Q: The target is a DUF2283 domain-containing protein from Oscillatoriales, possibly just one domain: MEITVDNAVDAAYIRLSSSEIVDSETVSDDIIFDYDKDDRVIGVEVLRFSRQQLDNLLKTIPFESESQKSELINLWNFKRAIA

The starting binder is a nanobody: QVQLVESGGGLVQAGGSLRLSCAASGFTIRLFTVYWYRQAPGKEREWVAAIISSSDRTEYADSVKGRFTISRDNAKNTVYLQMNSLKPEDTAVYYCYVLSYGPYWGQGTQVTVSA

Co-folded model of the target and the binder:
Amino acid sequence: MEITVDNAVDAAYIRLSSSEIVDSETVSDDIIFDYDKDDRVIGVEVLRFSRQQLDNLLKTIPFESESQKSELINLWNFKRAIA
Amino acid sequence: QVQLVESGGGLVQAGGSLRLSCAASGFTIRLFTVYWYRQAPGKEREWVAAIISSSDRTEYADSVKGRFTISRDNAKNTVYLQMNSLKPEDTAVYYCYVLSYGPYWGQGTQVTVSA
């Protein structure tokens, strides 16, 4: 898993998988899901990153495992701490 | 092979207009948020505009609101930046950028606005 942040636009991209993106959906005003051919969520675009709450993302993202969820918590907290 | 190619730059007098293009190959541009950045000599890259993936939502920097319009043509796999009422301070190399593929910058296109 990888999180890329662009502070100039206040946006982040959460890469959950290296699979090819074949579809995309706005699931809320500031959250976009990218899907692979099997309808798995493989990436998440986060707009207004500085205003987003981690708890909301954790409720929204359909994690495949608790391990995946834990990895996001650690990476997100790190990216917010160095912002 | 993912690639972005900017074009449409040139020399124009203040008050003039230009239309920049960002043509994508190797991916479907509709599925990605595309950002326009610019870099003037001796300055940091500056965000200009964005068009949000799979939507008609657009965002602009305050310095260009009301003058610049970003749009997308899915049939041509291309994003456009319509620049009107150009000013000398708009002089820069303009880049398109896609965050979700990492730092994939295009080659850039030079815009020069003379007084």

How does it sit?

A: It lies mainly against the target's strands. Numbering each chain sequentially, binder Leu31 and Phe32 meet the target's Ile21 to Ser24 stretch, while binder Thr33 and Tyr35 hydrogen-bond to target Glu45. CDR2 reaches target Asp29 and Leu47, and CDR3 covers target Tyr13. All structures and outcomes here are computed, with no measurements behind them.

Q: The first step changes CDR1 leucine 31 to isoleucine. The leucine rests against target Ile21 through Ser24. Does this strengthen or weaken the complex?

A: Neither, in the prediction, so the start remains the reference, our best design so far. Ile31 loses target Ile21 but makes a backbone hydrogen bond to Ser24, and binder Arg30 gains a salt bridge to target Asp23. These changes may cancel.

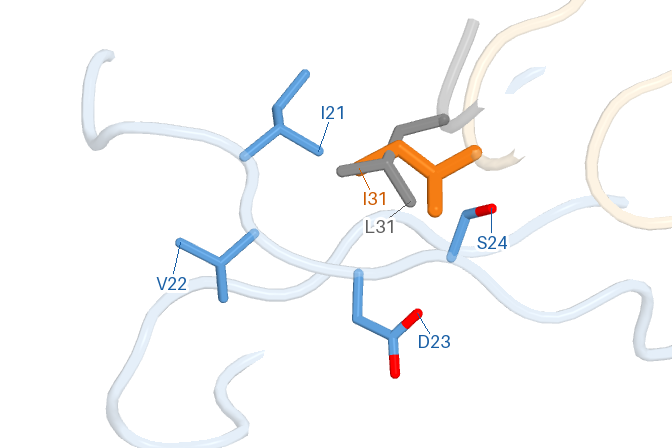
Leucine 31 to isoleucine beside target Ile21 through Ser24, with the old side chain gray, the new orange and target residues blue. The close-ups each come from a single predicted structure, whose polar contacts are dashed; the text counts only contacts that most of the models share.

Q: Next come leucine 31 to phenylalanine and, in CDR2, serine 53 to alanine. The serine grazes target Ser24, Thr26, Ile32 and Glu45. Does the binder attach better?

A: No, it is predicted to attach about as before. Phe31 makes the same trade as isoleucine, Ala53 meets target Ile32, and binder Tyr101 reaches target Ile21. Position 31 seems to accept several hydrophobic shapes here. Neither mutation is kept.

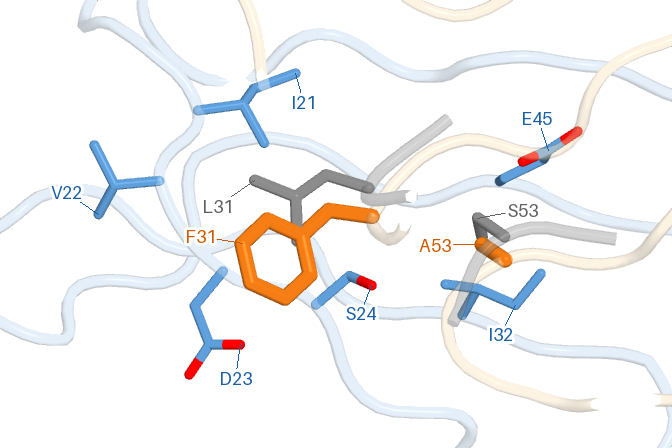
Leucine 31 to phenylalanine and serine 53 to alanine, near target Ile21 through Ser24 and Ile32.

Q: Binder Arg57 hydrogen-bonds to target Asp29's backbone and pairs with Asp30, though near the target's like-charged Arg48. Binder Tyr97 skims target Asp6. True or false: arginine 57 to glutamine with tyrosine 97 to isoleucine boosts affinity.

A: False; predicted affinity goes down. Neither replacement holds a lasting contact, and binder Leu99 loses target Thr4. Losing the arginine's bonds is a plausible cause, but the mutations are not separated.

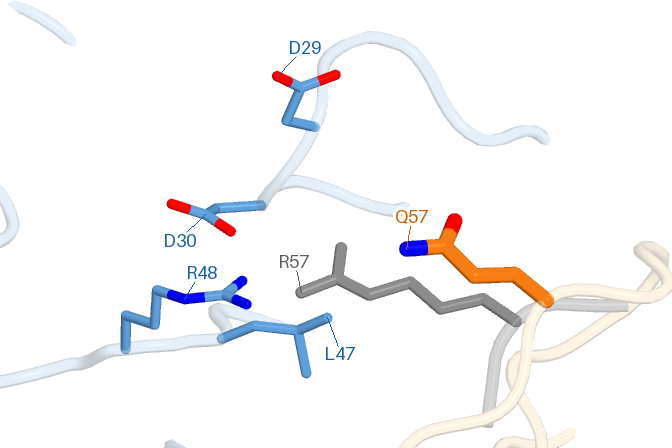
Arginine 57 to glutamine near target Asp29, Asp30 and Arg48.

Q: CDR3's Pro103 has no stable contact. Does proline 103 to glutamate, with serine 53 to alanine again, strengthen or weaken the complex?

A: It does neither in the model, and the reference stands. Ala53 meets target Ile32 and makes a backbone hydrogen bond to Thr26, while Glu103 only brushes target Thr4. These additions apparently count for little.

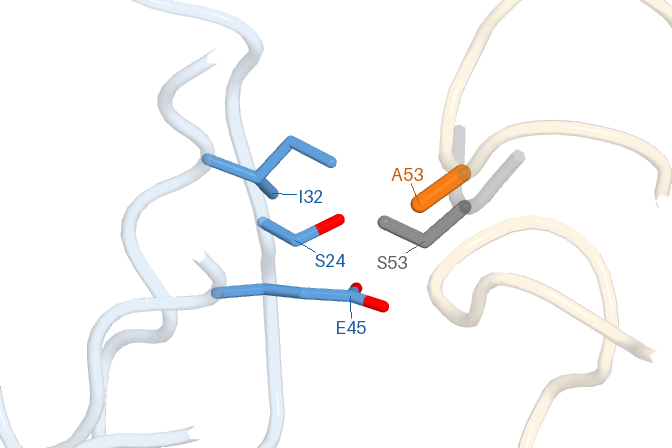
Serine 53 to alanine near target Ser24, Ile32 and Glu45.

Q: Binder Tyr35 leans on target Val9 and bonds to Glu45, while binder Tyr101 grazes target Arg15. After tyrosine 35 to alanine and tyrosine 101 to tryptophan, is attachment better?

A: No, predicted attachment is far worse, with no reliable placement of the binder. Alanine may leave a gap over Val9 and Glu45, though the bulky tryptophan could also contribute.

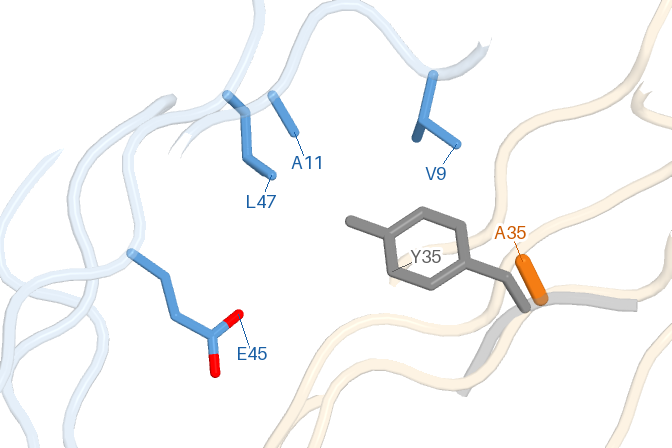
Tyrosine 35 to alanine near target Val9 and Glu45.

Q: Binder Ile52 touches target Leu47, and CDR3's Leu99 nestles among target Thr4, Ala11, Ala12 and Tyr13. True or false: isoleucine 52 to proline with leucine 99 to tyrosine raises affinity.

A: False; expected affinity falls sharply, and the binder's position becomes uncertain. Proline could distort CDR2, tyrosine could overfill the leucine's space, or both.

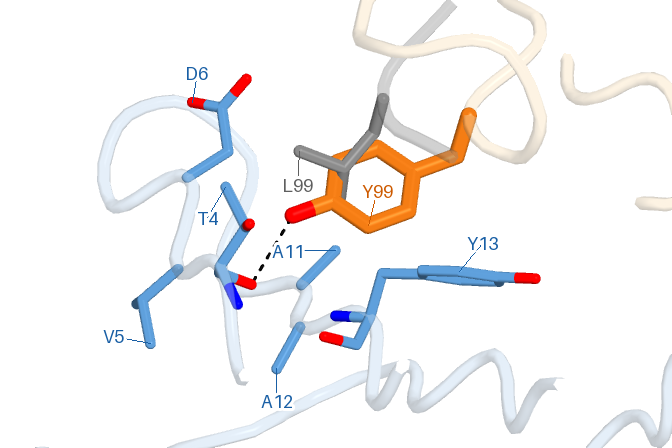
Leucine 99 to tyrosine near target Thr4, Ala11, Ala12 and Tyr13.

Q: Back in CDR1, Leu31 covers target Ile21 through Ser24, and Tyr35 meets target Val9 and Glu45. Does leucine 31 to glutamate with tyrosine 35 to valine strengthen or weaken the complex?

A: It greatly weakens the modelled complex, leaving no trustworthy arrangement. Glutamate may be repelled by target Asp23, and valine cannot supply tyrosine's hydrogen bond. Either could be responsible.

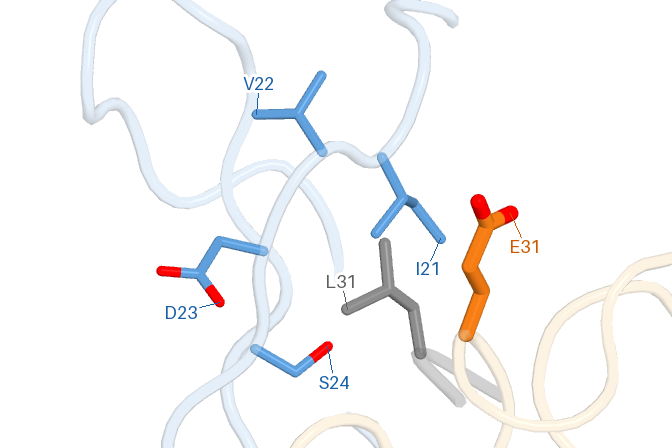
Leucine 31 to glutamate beside target Ile21 through Ser24.

Q: Now take tyrosine 35 to arginine, at that same Val9 and Glu45 contact, with CDR3 tyrosine 97 to methionine, beside target Asp6. Does the binder attach better?

A: Yes, it is predicted to attach better, and this becomes the reference. Arg35 keeps target Val9 and forms a salt bridge with Glu45, while Met97 only skims target Asp6. Binder Tyr101 gains target Ile21, and binder Arg57 loses its bridge to target Asp30. A long, positive side chain plausibly suits a hydrophobic patch beside an acid, although methionine may share the credit.

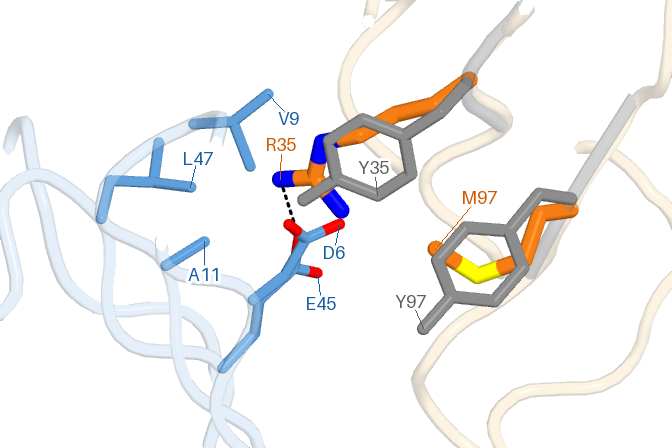
Tyrosine 35 to arginine and tyrosine 97 to methionine, near target Asp6, Val9 and Glu45.

Q: CDR3's Ser100 lies against target Tyr13. True or false: serine 100 to arginine boosts affinity.

A: False; computed affinity drops steeply, and no dependable binding position emerges. The site probably lacks room for such a long, charged side chain.

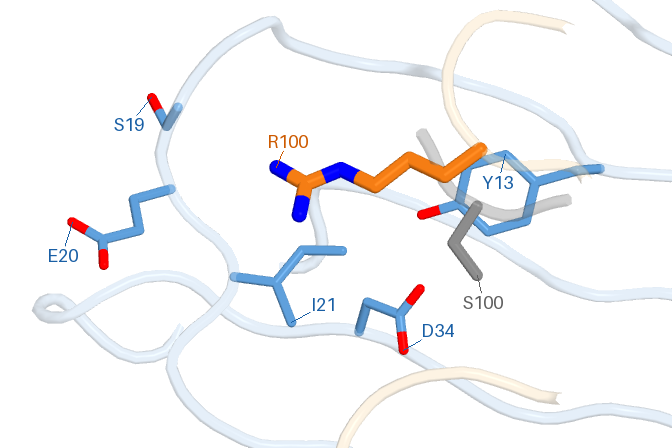
Serine 100 to arginine near target Tyr13, Glu20 and Asp34.

Q: In this reference, binder Leu31 touches target Val22, Asp23 and Ser24. Does leucine 31 to isoleucine strengthen or weaken this complex?

A: It weakens it, according to the prediction. Ile31 touches target Ile21 through Asp23 and makes a backbone hydrogen bond to Ser24, which binder Ser53 and Ser54 now bond to as well. Those contacts do not explain the decline, but a mutation that is neutral in one background can evidently cost something in another.

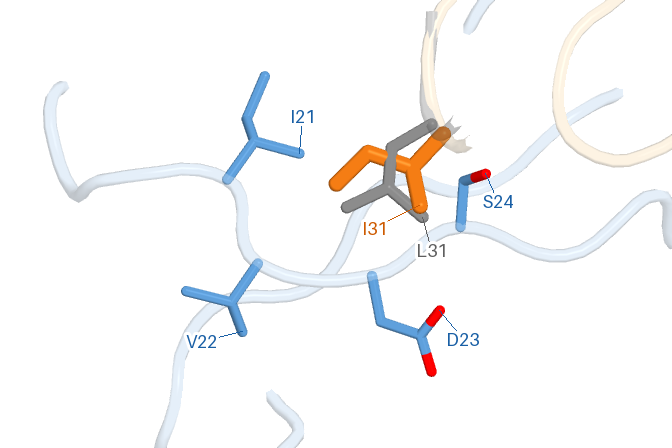
Leucine 31 to isoleucine beside target Ile21 through Ser24.

Q: Binder Phe32 rests on target Ile21, and binder Leu99 on target Thr4, Ala12 and Tyr13. After phenylalanine 32 to leucine and leucine 99 to methionine, is attachment better?

A: No, the binder is expected to attach less well. Leu32 scarcely reaches Ile21, and binder Leu31 loses target Ser24. Met99 keeps the leucine's partners and adds target Val5, while binder Pro103 settles against Thr4. Thinner CDR1 packing may outweigh these gains, though neither mutation is isolated.

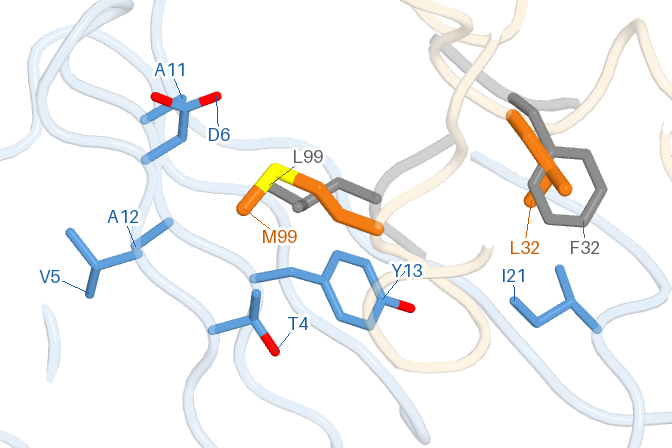
Phenylalanine 32 to leucine and leucine 99 to methionine, near target Thr4, Val5, Tyr13 and Ile21.

Q: CDR2's Ser54 now only brushes target Ser24. True or false: serine 54 to leucine raises affinity.

A: True, predicted affinity goes up, and Leu54 joins Arg35 and Met97 in the reference. It lies across target Ser24 and Glu25. Even polar residues offer carbon surfaces, which leucine probably covers better than serine can.

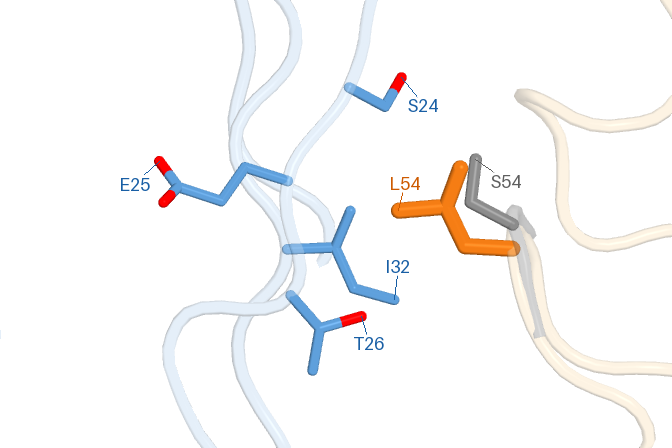
Serine 54 to leucine near target Ser24, Glu25 and Thr26.

Q: Binder Arg57 still bonds to target Asp29's backbone. Does arginine 57 to isoleucine strengthen or weaken the complex?

A: It weakens the predicted complex severely. Ile57 finds no lasting partner, binder Ile52 loses target Leu47, and binder Ser53 loses a hydrogen bond to target Glu45. Binder Arg35 regains its Glu45 salt bridge, absent from this reference, without rescuing the design. Arginine 57 seems to anchor the surrounding CDR2.

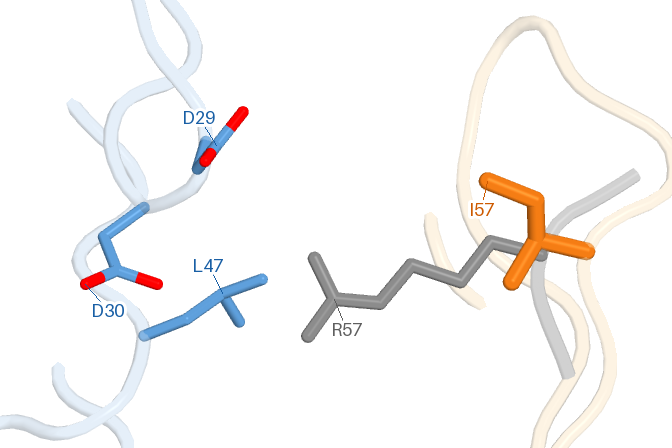
Arginine 57 to isoleucine near target Asp29, Asp30 and Leu47.

Q: Binder Ile52 sits against target Leu47. After isoleucine 52 to leucine, does the binder attach better?

A: No, it attaches less well in the model. Leu52 still meets Leu47, so the contacts offer no explanation. Isoleucine's branching near the backbone may fit better.

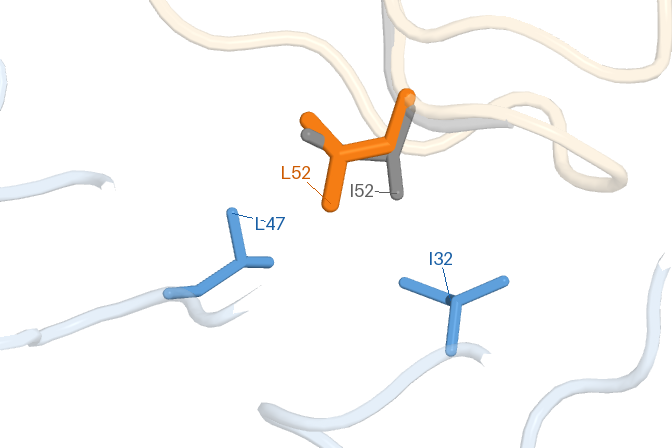
Isoleucine 52 to leucine near target Ile32 and Leu47.

Q: Binder Pro103 lightly touches target Thr4. True or false: proline 103 to valine boosts affinity.

A: False; predicted affinity falls a long way. Valine touches Thr4 just as lightly, but neighbouring binder Gly102 loses its backbone hydrogen bond to that residue. Proline's rigidity may help position the loop, although glutamate is tolerated in the earlier paired step, so the problem may be specific to valine or this background.

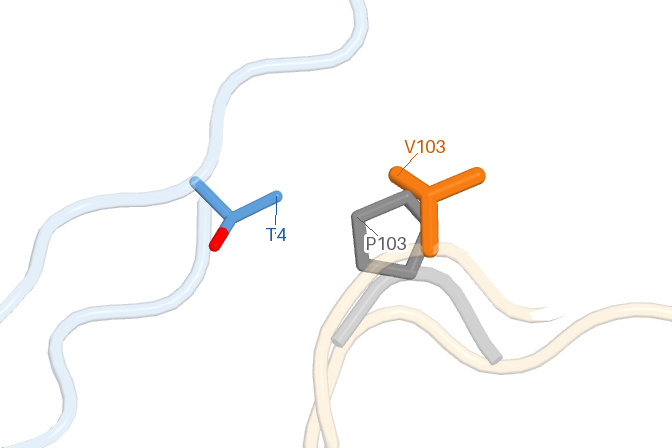
Proline 103 to valine near target Thr4.

Q: Binder Phe32 meets target Ile21, and binder Leu99 now meets target Asp6, Ala11 and Ala12. Does phenylalanine 32 to tyrosine with leucine 99 to serine strengthen or weaken the complex?

A: It weakens the computed complex greatly, and the binder cannot be placed with confidence. Serine probably leaves a hydrophobic space unfilled, though tyrosine's added hydroxyl could also interfere.

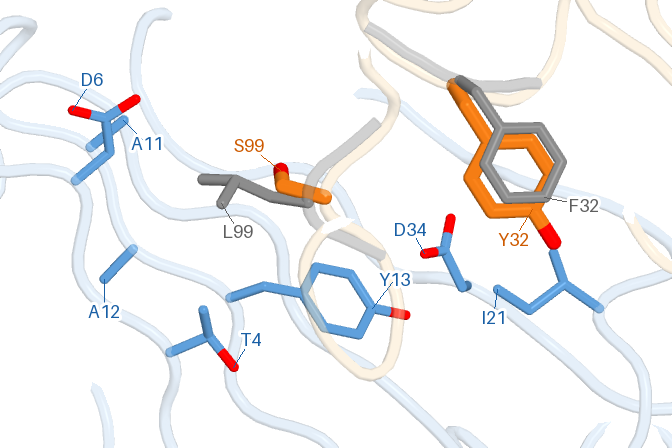
Leucine 99 to serine and phenylalanine 32 to tyrosine, laid onto the reference pose near target Asp6, Ala11, Ala12 and Ile21.

Q: Which design comes out best overall?

A: The one carrying tyrosine 35 to arginine, serine 54 to leucine and tyrosine 97 to methionine. It is predicted to bind far better than the start, with a confidently modelled interface.

Its sequence is: QVQLVESGGGLVQAGGSLRLSCAASGFTIRLFTVRWYRQAPGKEREWVAAIISLSDRTEYADSVKGRFTISRDNAKNTVYLQMNSLKPEDTAVYYCMVLSYGPYWGQGTQVTVSA

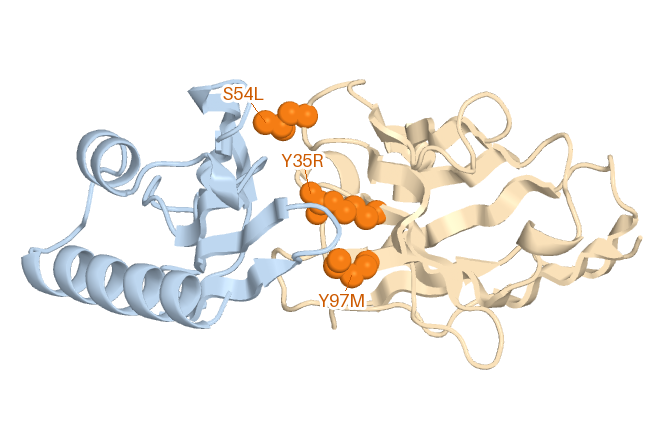
The final complex, with the target pale blue, the binder pale orange and side chains that differ from the start as orange spheres.

Q: What does this target want from a binder?

A: In CDR1, the predictions favor Leu31 along target Val22 to Ser24, aromatic Phe32 on target Ile21, and a long side chain at 35 over target Val9. Arginine does best there, alongside Met97, although its salt bridge comes and goes. Binder Thr33 and Ser53 offer hydrogen bonds to target Glu45. In the framework, Tyr37 bonds to target Asp6 and Trp47 helps cover Val9.

In CDR2, they favor Ile52 against target Leu47, hydrophobic Leu54 over target Ser24 and Glu25, and Arg57 reaching target Asp29's backbone. In CDR3, they favor Leu99 over target Ala11 and Ala12, small Ser100 beside target Tyr13, and a loop shape that lets Gly102 bond to target Thr4.

They argue against replacing binder Arg57, and against arginine at 100, valine at 103, leucine at 52 or, in the improved background, isoleucine at 31. Small residues at 35, an acid at 31 and replacements at 32 or 99 also look unfavorable, though that evidence comes only from paired mutations.